# Mutations in a nanobody directed at a GUN4-like protein

The target was a GUN4-like protein from the Terrabacteria group, and its binding site combined helices with loops.

Target sequence: MESDRDLNTMPQEPESSLAEKVARLEKRLDDVLLLLTDTYRYGKLRELLEAGKFREADLETTRVMVEITGKPDQEAITPEDMKRFPCNALMVIDQLWQKYSNDRFGFSVQLSIYQDLGGTMDTIRSQDNKYLRSTSEKVGWRVDNKLIEYDDFDFSLNAAVGAFPGNWWNSPYGAKMANFFLARLIACEI

Starting nanobody sequence: EVQLVESGGGLVQTGGSLRLSCTASGSDTNFRFMGWYRQVPGTQYELVAGITSKGYAYYEDSVKGRFTISRDNAKNTLYLQMNSLKPEDTGMYYCAGHKGYFEPLSWGQGTQVTVSS

The two are predicted to dock like this:
């Protein structure tokens, strides 16, 4: 029995190792894209996150998002405004929070927690508050079925996974705003 | 323990006007948001118009330019001026409010609005 096996194939890393290398390169490319984005708009947020000043970074996140809507303050933003919130802005803010929190914080982390707890586009459309309440407990905003005061948050890396951004979610429209924002995150593939 | 009491509903012809009122009473009437909801038959409540404690107003597209929401914080009263009424505006209208995000709405008992063709 003749074997004509061709031995000219280069040694290669296992496929899981190649996938890991691709993921690392994709992350480095994302970092370069952040450097090419509007540093004027996001530069203060990045500085605060890099310094570990998460309370200030959380408030700066709200300021930047309000600025993007063109509204005078957070209370002026309506659920309808979420339908048009720029996807690239959400991606940049999310990537900054993830980068400087060892992937513990960010909108994508919060969406993932909502989904892991059973939230879906159907629960968003029906405004089923069960999953929002569960998410708020999981991310550390609610203790004993009560929202805690903002000044009582843990503003360190020891905070619950998904705790930040936190202040942005504080809308007078309550769960209605939260559901519209979750729908926007999904539509933007955050 | 807060109570919301609506008034001002009724029967009106197409093109007519109504003014709904909602008075809040009880131990904590400091709502960050108050609104008028209409029950969608068979499913859920729809926010028709809302207003924050700072006075920012929201309107559903179908009522913009016809309805005006306002709030008198000193009297703990929410108003909805409904002009140019159409038969599709018919429904049970509820006053409701939030005191913070994710908190349950406090609801009134509702007032019926019926617009005849």
């Amino acid at each position: 029995m003749e074997s004509d096996r061709d031995l000219n194939t280069m040694p290669q890393e296992p496929e899981s190792s190649l996938a890991e290398k691709v993921a690392r390169l994709e992350k480095r490319l994302d970092d370069v894209l952040l450097l090419l984005t509007d540093t004027y708009r996001y530069g203060k947020l990045r500085e605060l996150l890099e310094a570990g000043k998460f309370r200030e970074a959380d408030l700066e996140t709200t300021r930047v998002m309000v600025e993007i809507t063109g509204k005078p303050d957070q209370e002026a933003i309506t659920p309808e405004d979420m339908k048009r919130f720029p996807c690239n802005a959400l991606m940049v803010i999310d990537q900054l929070w993830q980068k400087y929190s060892n992937d513990r914080f960010g909108f994508s982390v919060q969406l993932s927690i909502y989904q892991d707890l059973g939230g879906t586009m159907d629960t968003i459309r029906s405004q089923d508050n069960k999953y929002l309440r569960s998410t708020s407990e999981k991310v550390g905003w609610r203790v004993d079925n009560k929202l805690i005061e903002y000044d009582d948050f843990d503003f360190s890396l020891n905070a619950a996974v998904g705790a930040f951004p936190g202040n942005w979610w504080n809308s007078p429209y309550g769960a209605k705003m939260a559901n519209f924002f979750l729908a926007r995150l999904i539509a933007c593939e955050i | 323990e807060v109570q919301l009491v609506e008034s001002g509903g009724g029967l009106v012809q197409t093109g007519g006007s109504l003014r709904l009122s909602c008075t809040a009473s009880g131990s904590d009437t400091n709502f960050r948001f108050m609104g008028w909801y209409r029950q969608v038959p068979g499913t859920q409540y729809e926010l028709v118009a809302g207003i924050t404690s700072k006075g920012y107003a929201y309107y559903e597209d179908s009522v913009k330019g016809r309805f005006t929401i306002s709030r008198d914080n000193a009297k703990n009263t929410l108003y909805l001026q409904m002009n140019s009424l159409k038969p599709e505006d018919t429904g049970m209208y509820y006053c409701a409010g939030h005191k913070g995000y994710f908190e349950p709405l406090s609801w009134g008992q509702g007032t019926q609005v019926t617009v005849s063709s």

Residues are numbered sequentially along each chain, not by an antibody scheme. All structures, and all judgments of whether binding rose, fell or held, were computed rather than measured.

Initially, the nanobody's CDR2 lay along the acidic target stretch from P72 to T78, and CDR1 met the target loop from N170 to Y173. CDR3 reached a largely hydrophobic patch around target L132, W141 and L147. Each mutant was compared with its parent, the best design up to that point.

## G100K

Under G100K, the predicted interaction with the target was essentially unaffected. The CDR3 glycine had no steady contact, whereas lysine formed a salt bridge with target E149. Binder R32 and H98 lost packing against target P172 and Y173, respectively, which may have offset the gain. The parent was kept.

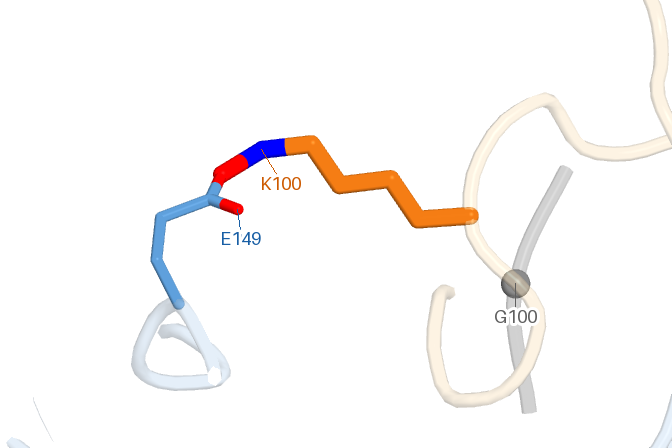
G100K beside target E149, with the old residue in gray, the new one in orange and the target in blue. Only one of the repeated predictions is pictured each time, with dashes for its possible hydrogen bonds; only those that persist from model to model count as bonds in the text.

## E103Q

The E103Q mutant's modelled grip on the target was looser than before. Glutamate in CDR3 had rested against target L147. The mutant could not be placed reliably, so its contacts offered no explanation, although the similar size of glutamine suggested that charge mattered. It was set aside.

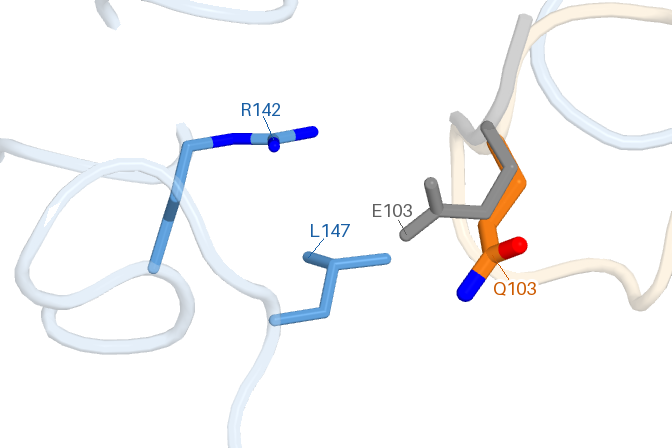
E103Q with target R142 and L147.

## Y101G

When Y101G was put into CDR3, predicted affinity rose. Tyrosine had packed against target W141, W169 and N170, while glycine only grazed L147, N170 and G174. Lost packing did not explain a gain, but removing the ring may have relieved crowding or let the loop settle. This mutant became the parent.

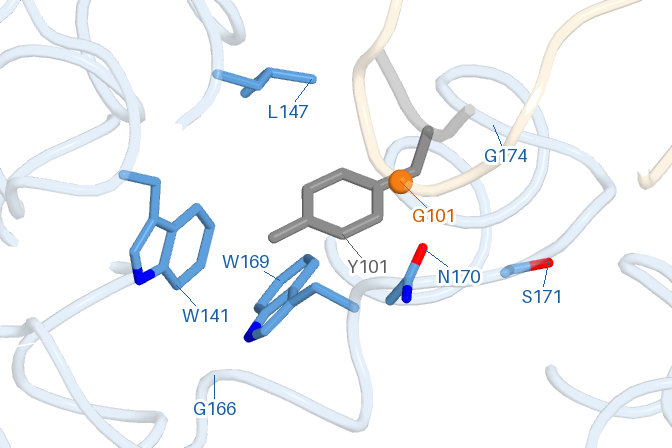
Y101G near target W141, W169 and N170.

## F33A and G101H

Given F33A and G101H, computed binding dropped. Alanine in CDR1 still touched target P172 and Y173, though with less surface to offer than phenylalanine. Histidine packed against target L147 and N170, which glycine had only brushed. Either the lost ring or renewed bulk in CDR3 could have been responsible, and neither mutation was kept.

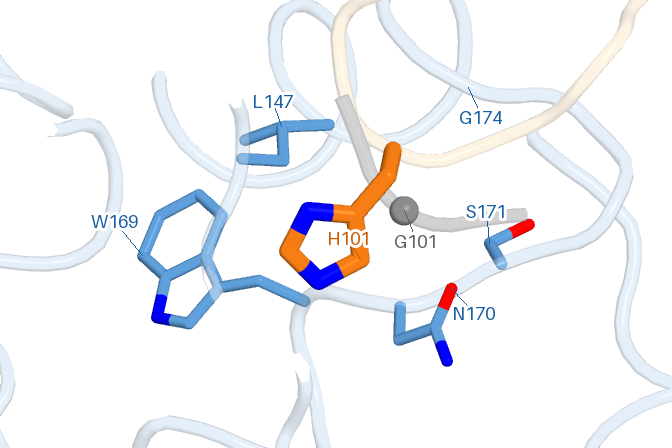
G101H near target L147 and N170.

## G100K and E103D

The mutant carrying G100K and E103D gained predicted affinity. Both CDR3 positions had only skimmed target L147. Now K100 formed a salt bridge with target E149, and D103 with target R142. The earlier neutral result for G100K hinted that the shorter acid helped, but E103D was never tested alone. Both mutations were carried forward.

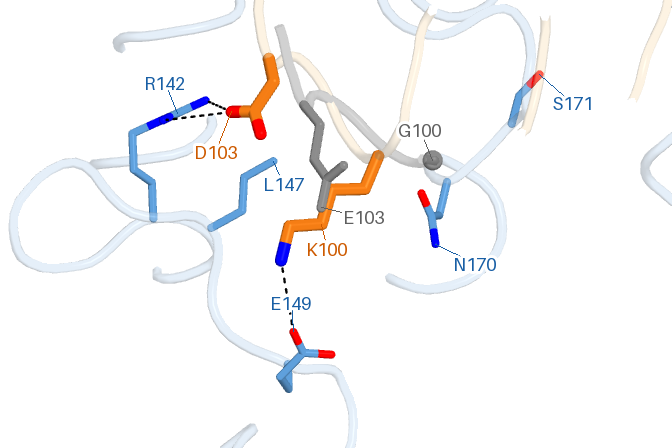
G100K and E103D with target R142, L147 and E149.

## S53R and Y58D

Under S53R and Y58D in CDR2, the modelled interaction was strongly favoured. Serine's hydrogen bond to target E75 gave way to a backbone hydrogen bond from R53. Aspartate kept tyrosine's contact with target T78 but not with Y173. Elsewhere, binder R32 gained a hydrogen bond to the target S171 backbone, while binder L47 left target K176 and the K100 salt bridge disappeared. These shifts did not clearly explain so large a gain, and neither mutation could be credited alone. The pair entered the parent.

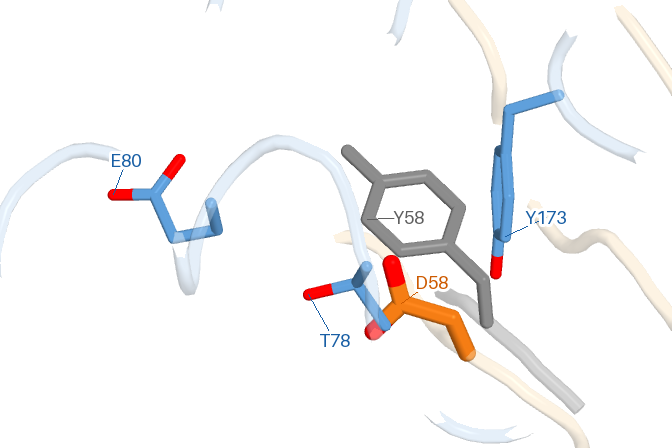
Y58D with target T78, E80 and Y173.

## D58F and F102L

With D58F and F102L, the predicted grip was far looser. F102 in CDR3 had nestled among target L132, S136, W141, W169, G174, A175 and A178. Leucine packed only against W141 and L147, with a backbone hydrogen bond to R142, and probably filled this pocket poorly. Binder F58 also gave up target T78 for a glancing contact with Y173, so both mutations may have contributed. The parent stood.

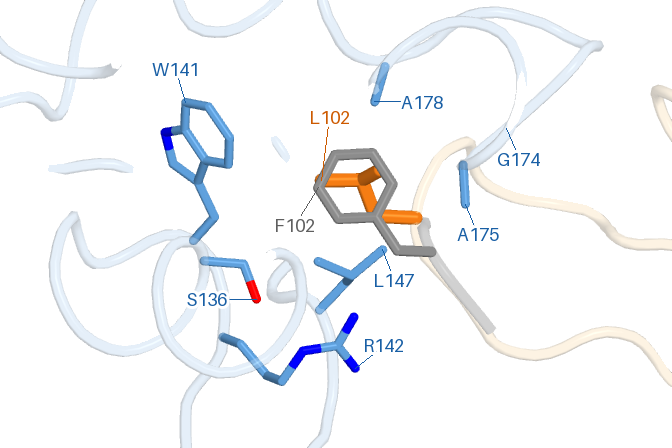
F102L among target S136, W141, R142, L147 and A178.

## G55L and D103E

When G55L and D103E were introduced, computed affinity fell. Glycine in CDR2 had lightly touched target E75, and leucine found no lasting partner. Glutamate lost the salt bridge that D103 had made with target R142, suggesting that length mattered as well as charge, although a cost from G55L could not be excluded. Neither was retained.

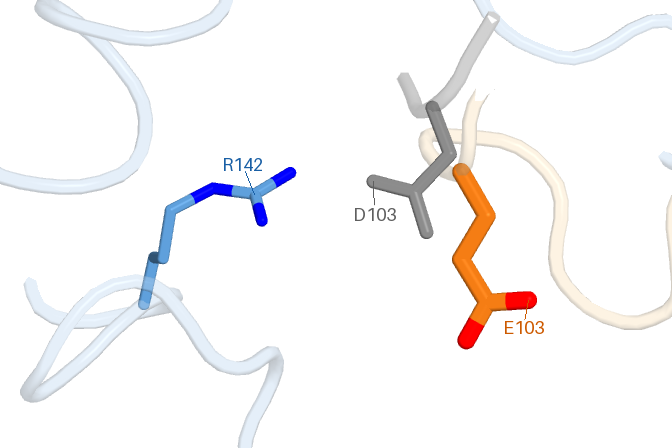
D103E beside target R142.

## H98R

Given H98R in CDR3, predicted binding dropped sharply. Like histidine, arginine hydrogen-bonded to the target P172 backbone and lay against G174. However, binder R32 lost its packing against target N170 and its bond to S171, and other CDR3 contacts rearranged. The longer, charged side chain may have disturbed its neighbours. Histidine was kept.

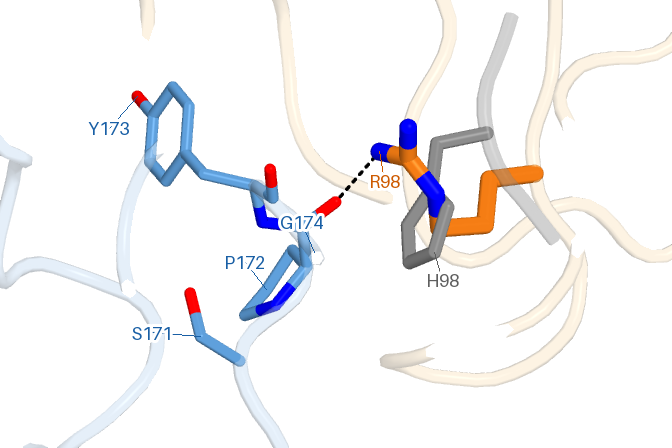
H98R along target S171, P172, Y173 and G174.

## Y56E and D58A

The mutant combining Y56E and D58A lost much of its predicted affinity. In CDR2, Y56 had covered target P72, D73, E75 and A76 and hydrogen-bonded to D73, while D58 had touched target T78. No dependable binding arrangement emerged. Replacing a ring with an acid beside acidic target residues was a plausible cause, though inseparable from D58A. The parent was unchanged.

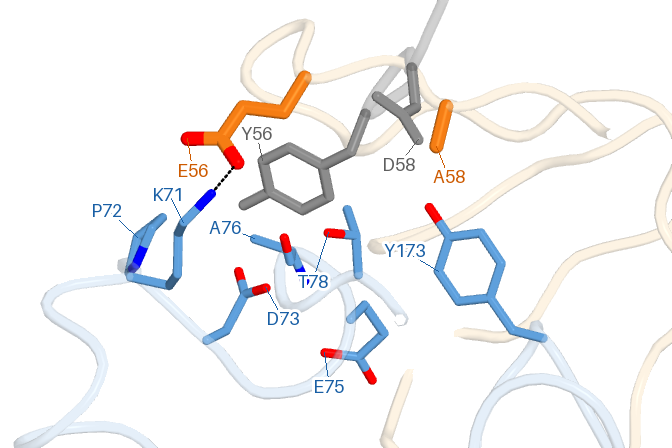
Y56E and D58A with target P72, D73, E75, A76 and T78.

## Y56D and F102A

Under Y56D and F102A, the computed interaction was strongly disfavoured. Aspartate held none of tyrosine's contacts along target P72 to A76. The nanobody adopted a different orientation, with A102 outside the pocket, touching target Y150 and making a backbone hydrogen bond to N167. Removing both rings probably left the original orientation unanchored, and the mutant was discarded.

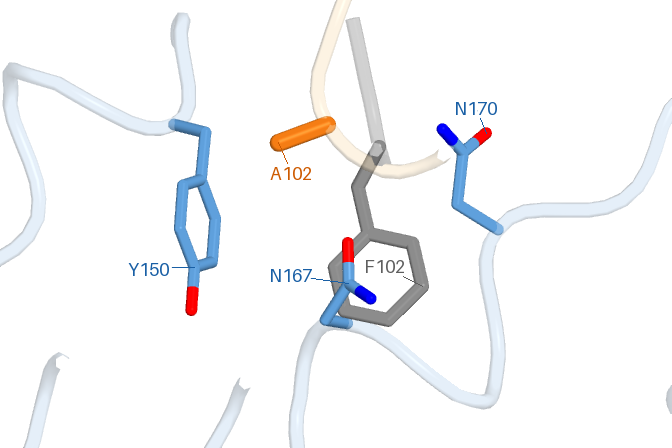
F102A near target Y150, N167 and N170, with the parent laid onto the new pose.

## F102Y

The F102Y mutant's predicted hold on the target was much weaker. Tyrosine hydrogen-bonded to the target W169 backbone and contacted L147, W169 and G174, but lost L132, S136, W141, A175 and A178. The added hydroxyl apparently kept the ring from seating in this mostly nonpolar pocket. Phenylalanine remained.

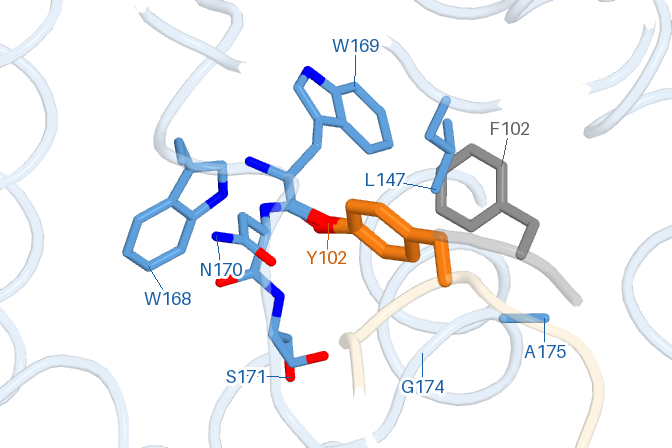
F102Y with target L147, W169 and G174.

## Y56I

When Y56I was put into the binder, modelled affinity fell steeply, and no reliable complex was obtained. Branched isoleucine lacks both the flat ring that had lain along target P72 to A76 and a hydroxyl to offer D73. Hydrophobicity alone therefore seemed insufficient, and tyrosine stayed.

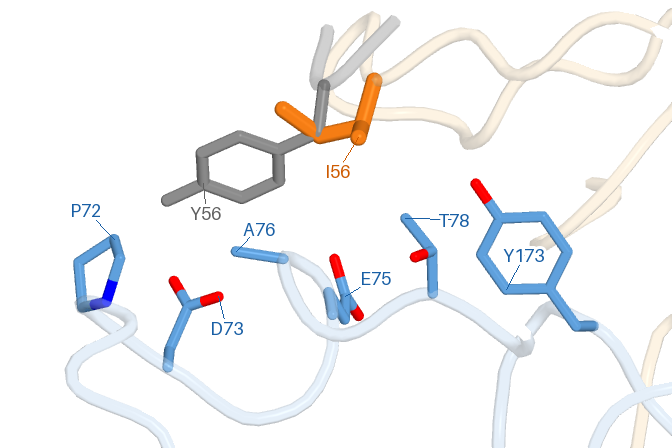
Y56I with target P72, D73, E75 and A76.

## F33L

Given F33L, predicted binding stayed about level. Leucine packed against target P172 and Y173 as phenylalanine had, suggesting that this CDR1 position did not need an aromatic ring. The parent was kept.

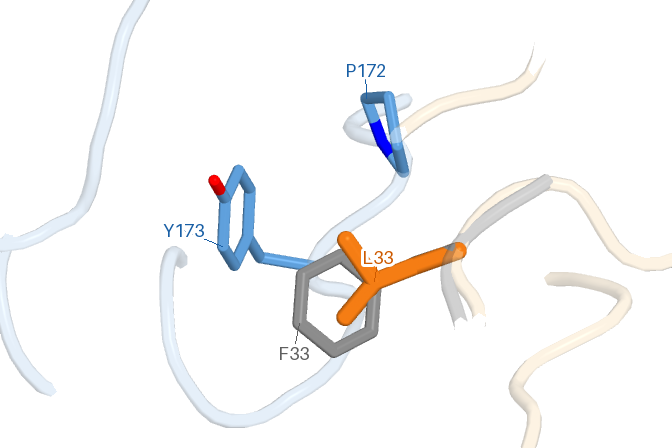
F33L against target P172 and Y173.

## Y56P

The Y56P mutant suffered a large loss of computed affinity, and its placement on the target was uncertain. Proline was unlikely to reproduce tyrosine's broad packing or its hydrogen bond to target D73, and it may also have distorted CDR2. It was not adopted.

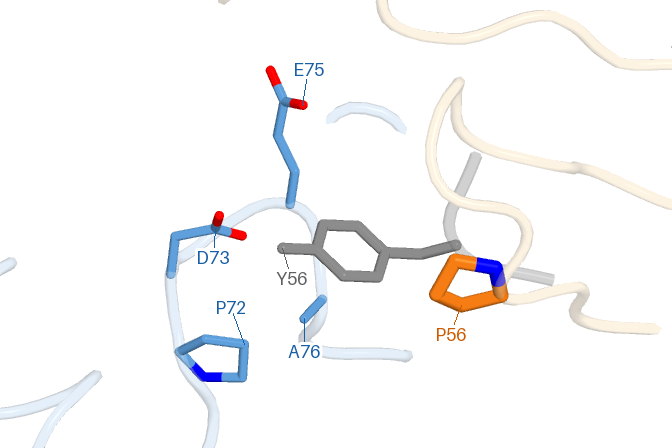
Y56P with target P72, D73, E75 and A76.

## T52R and K54H

Under T52R and K54H in CDR2, the predicted interaction was heavily disfavoured. Threonine had sat against target E75 and P172 and hydrogen-bonded to E75, while lysine had formed a salt bridge with target D73. The mutant could not be positioned with confidence. Arginine may have been too bulky, or the mostly neutral histidine a poor partner for the acid. Both were dropped.

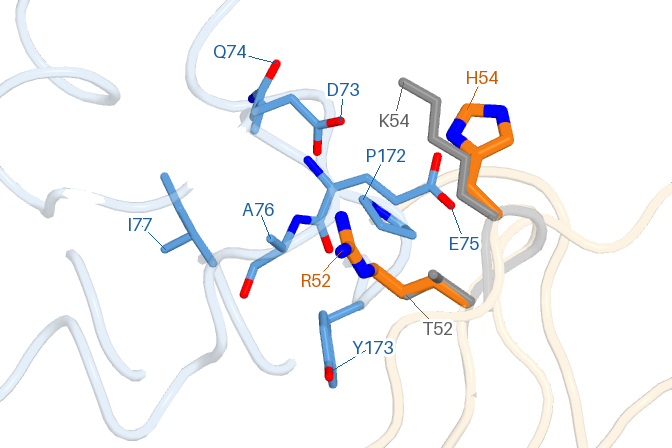
T52R and K54H near target D73, E75 and P172, with the mutant laid onto the parent's pose.

## R32I and F33L

With R32I and F33L in CDR1, the modelled grip was looser. Arginine had hydrogen-bonded to target N170 and to the backbone of N170 and S171, whereas isoleucine kept only the packing against P172. Leucine preserved the contacts with target P172 and Y173. Because F33L alone had been neutral, the loss most likely reflected arginine's missing hydrogen bonds. The parent was retained.

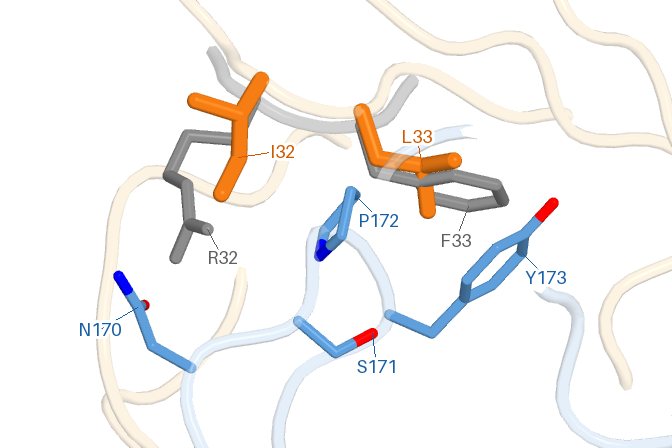
R32I and F33L along target N170, S171, P172 and Y173.

## S53R, Y58D, G100K, Y101G and E103D combined

The best design carried S53R, Y58D, G100K, Y101G and E103D. It was predicted to bind far better than the starting nanobody, and its interface was modelled with confidence.

Final sequence: EVQLVESGGGLVQTGGSLRLSCTASGSDTNFRFMGWYRQVPGTQYELVAGITRKGYADYEDSVKGRFTISRDNAKNTLYLQMNSLKPEDTGMYYCAGHKKGFDPLSWGQGTQVTVSS

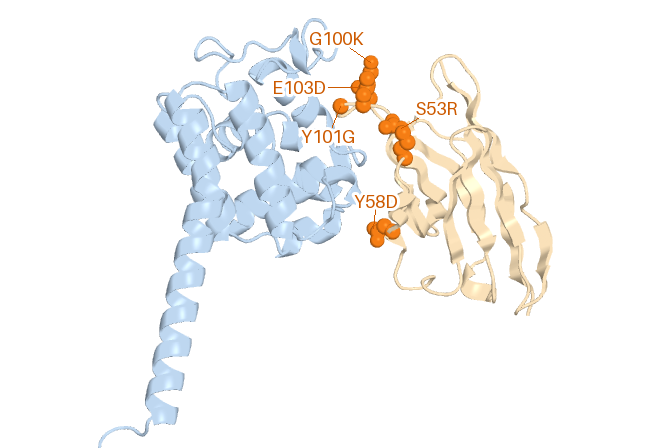
The final complex, with the target in pale blue, the binder in pale orange and side chains that differ from the start as orange spheres.

The predictions favoured aromatic anchors at binder positions 102 and 56: phenylalanine in the pocket lined by target L132, W141 and W169, and tyrosine along target P72 to A76. Around them, they favoured R32 and H98 hydrogen-bonding to the target loop from N170 to P172, with phenylalanine or leucine at binder position 33. Paired mutations gave less direct support to a small polar T52 and a positive K54 facing target E75 and D73, to a short acid at 103 facing target R142, and to R53 together with D58.

The predictions argued against replacing either anchor, even with a near match such as F102Y, and against arginine at binder position 98, bulk at 101 or an uncharged amide at 103. They gave little weight to the salt bridge between binder K100 and target E149, which appeared in several poorer mutants and was absent from the best design.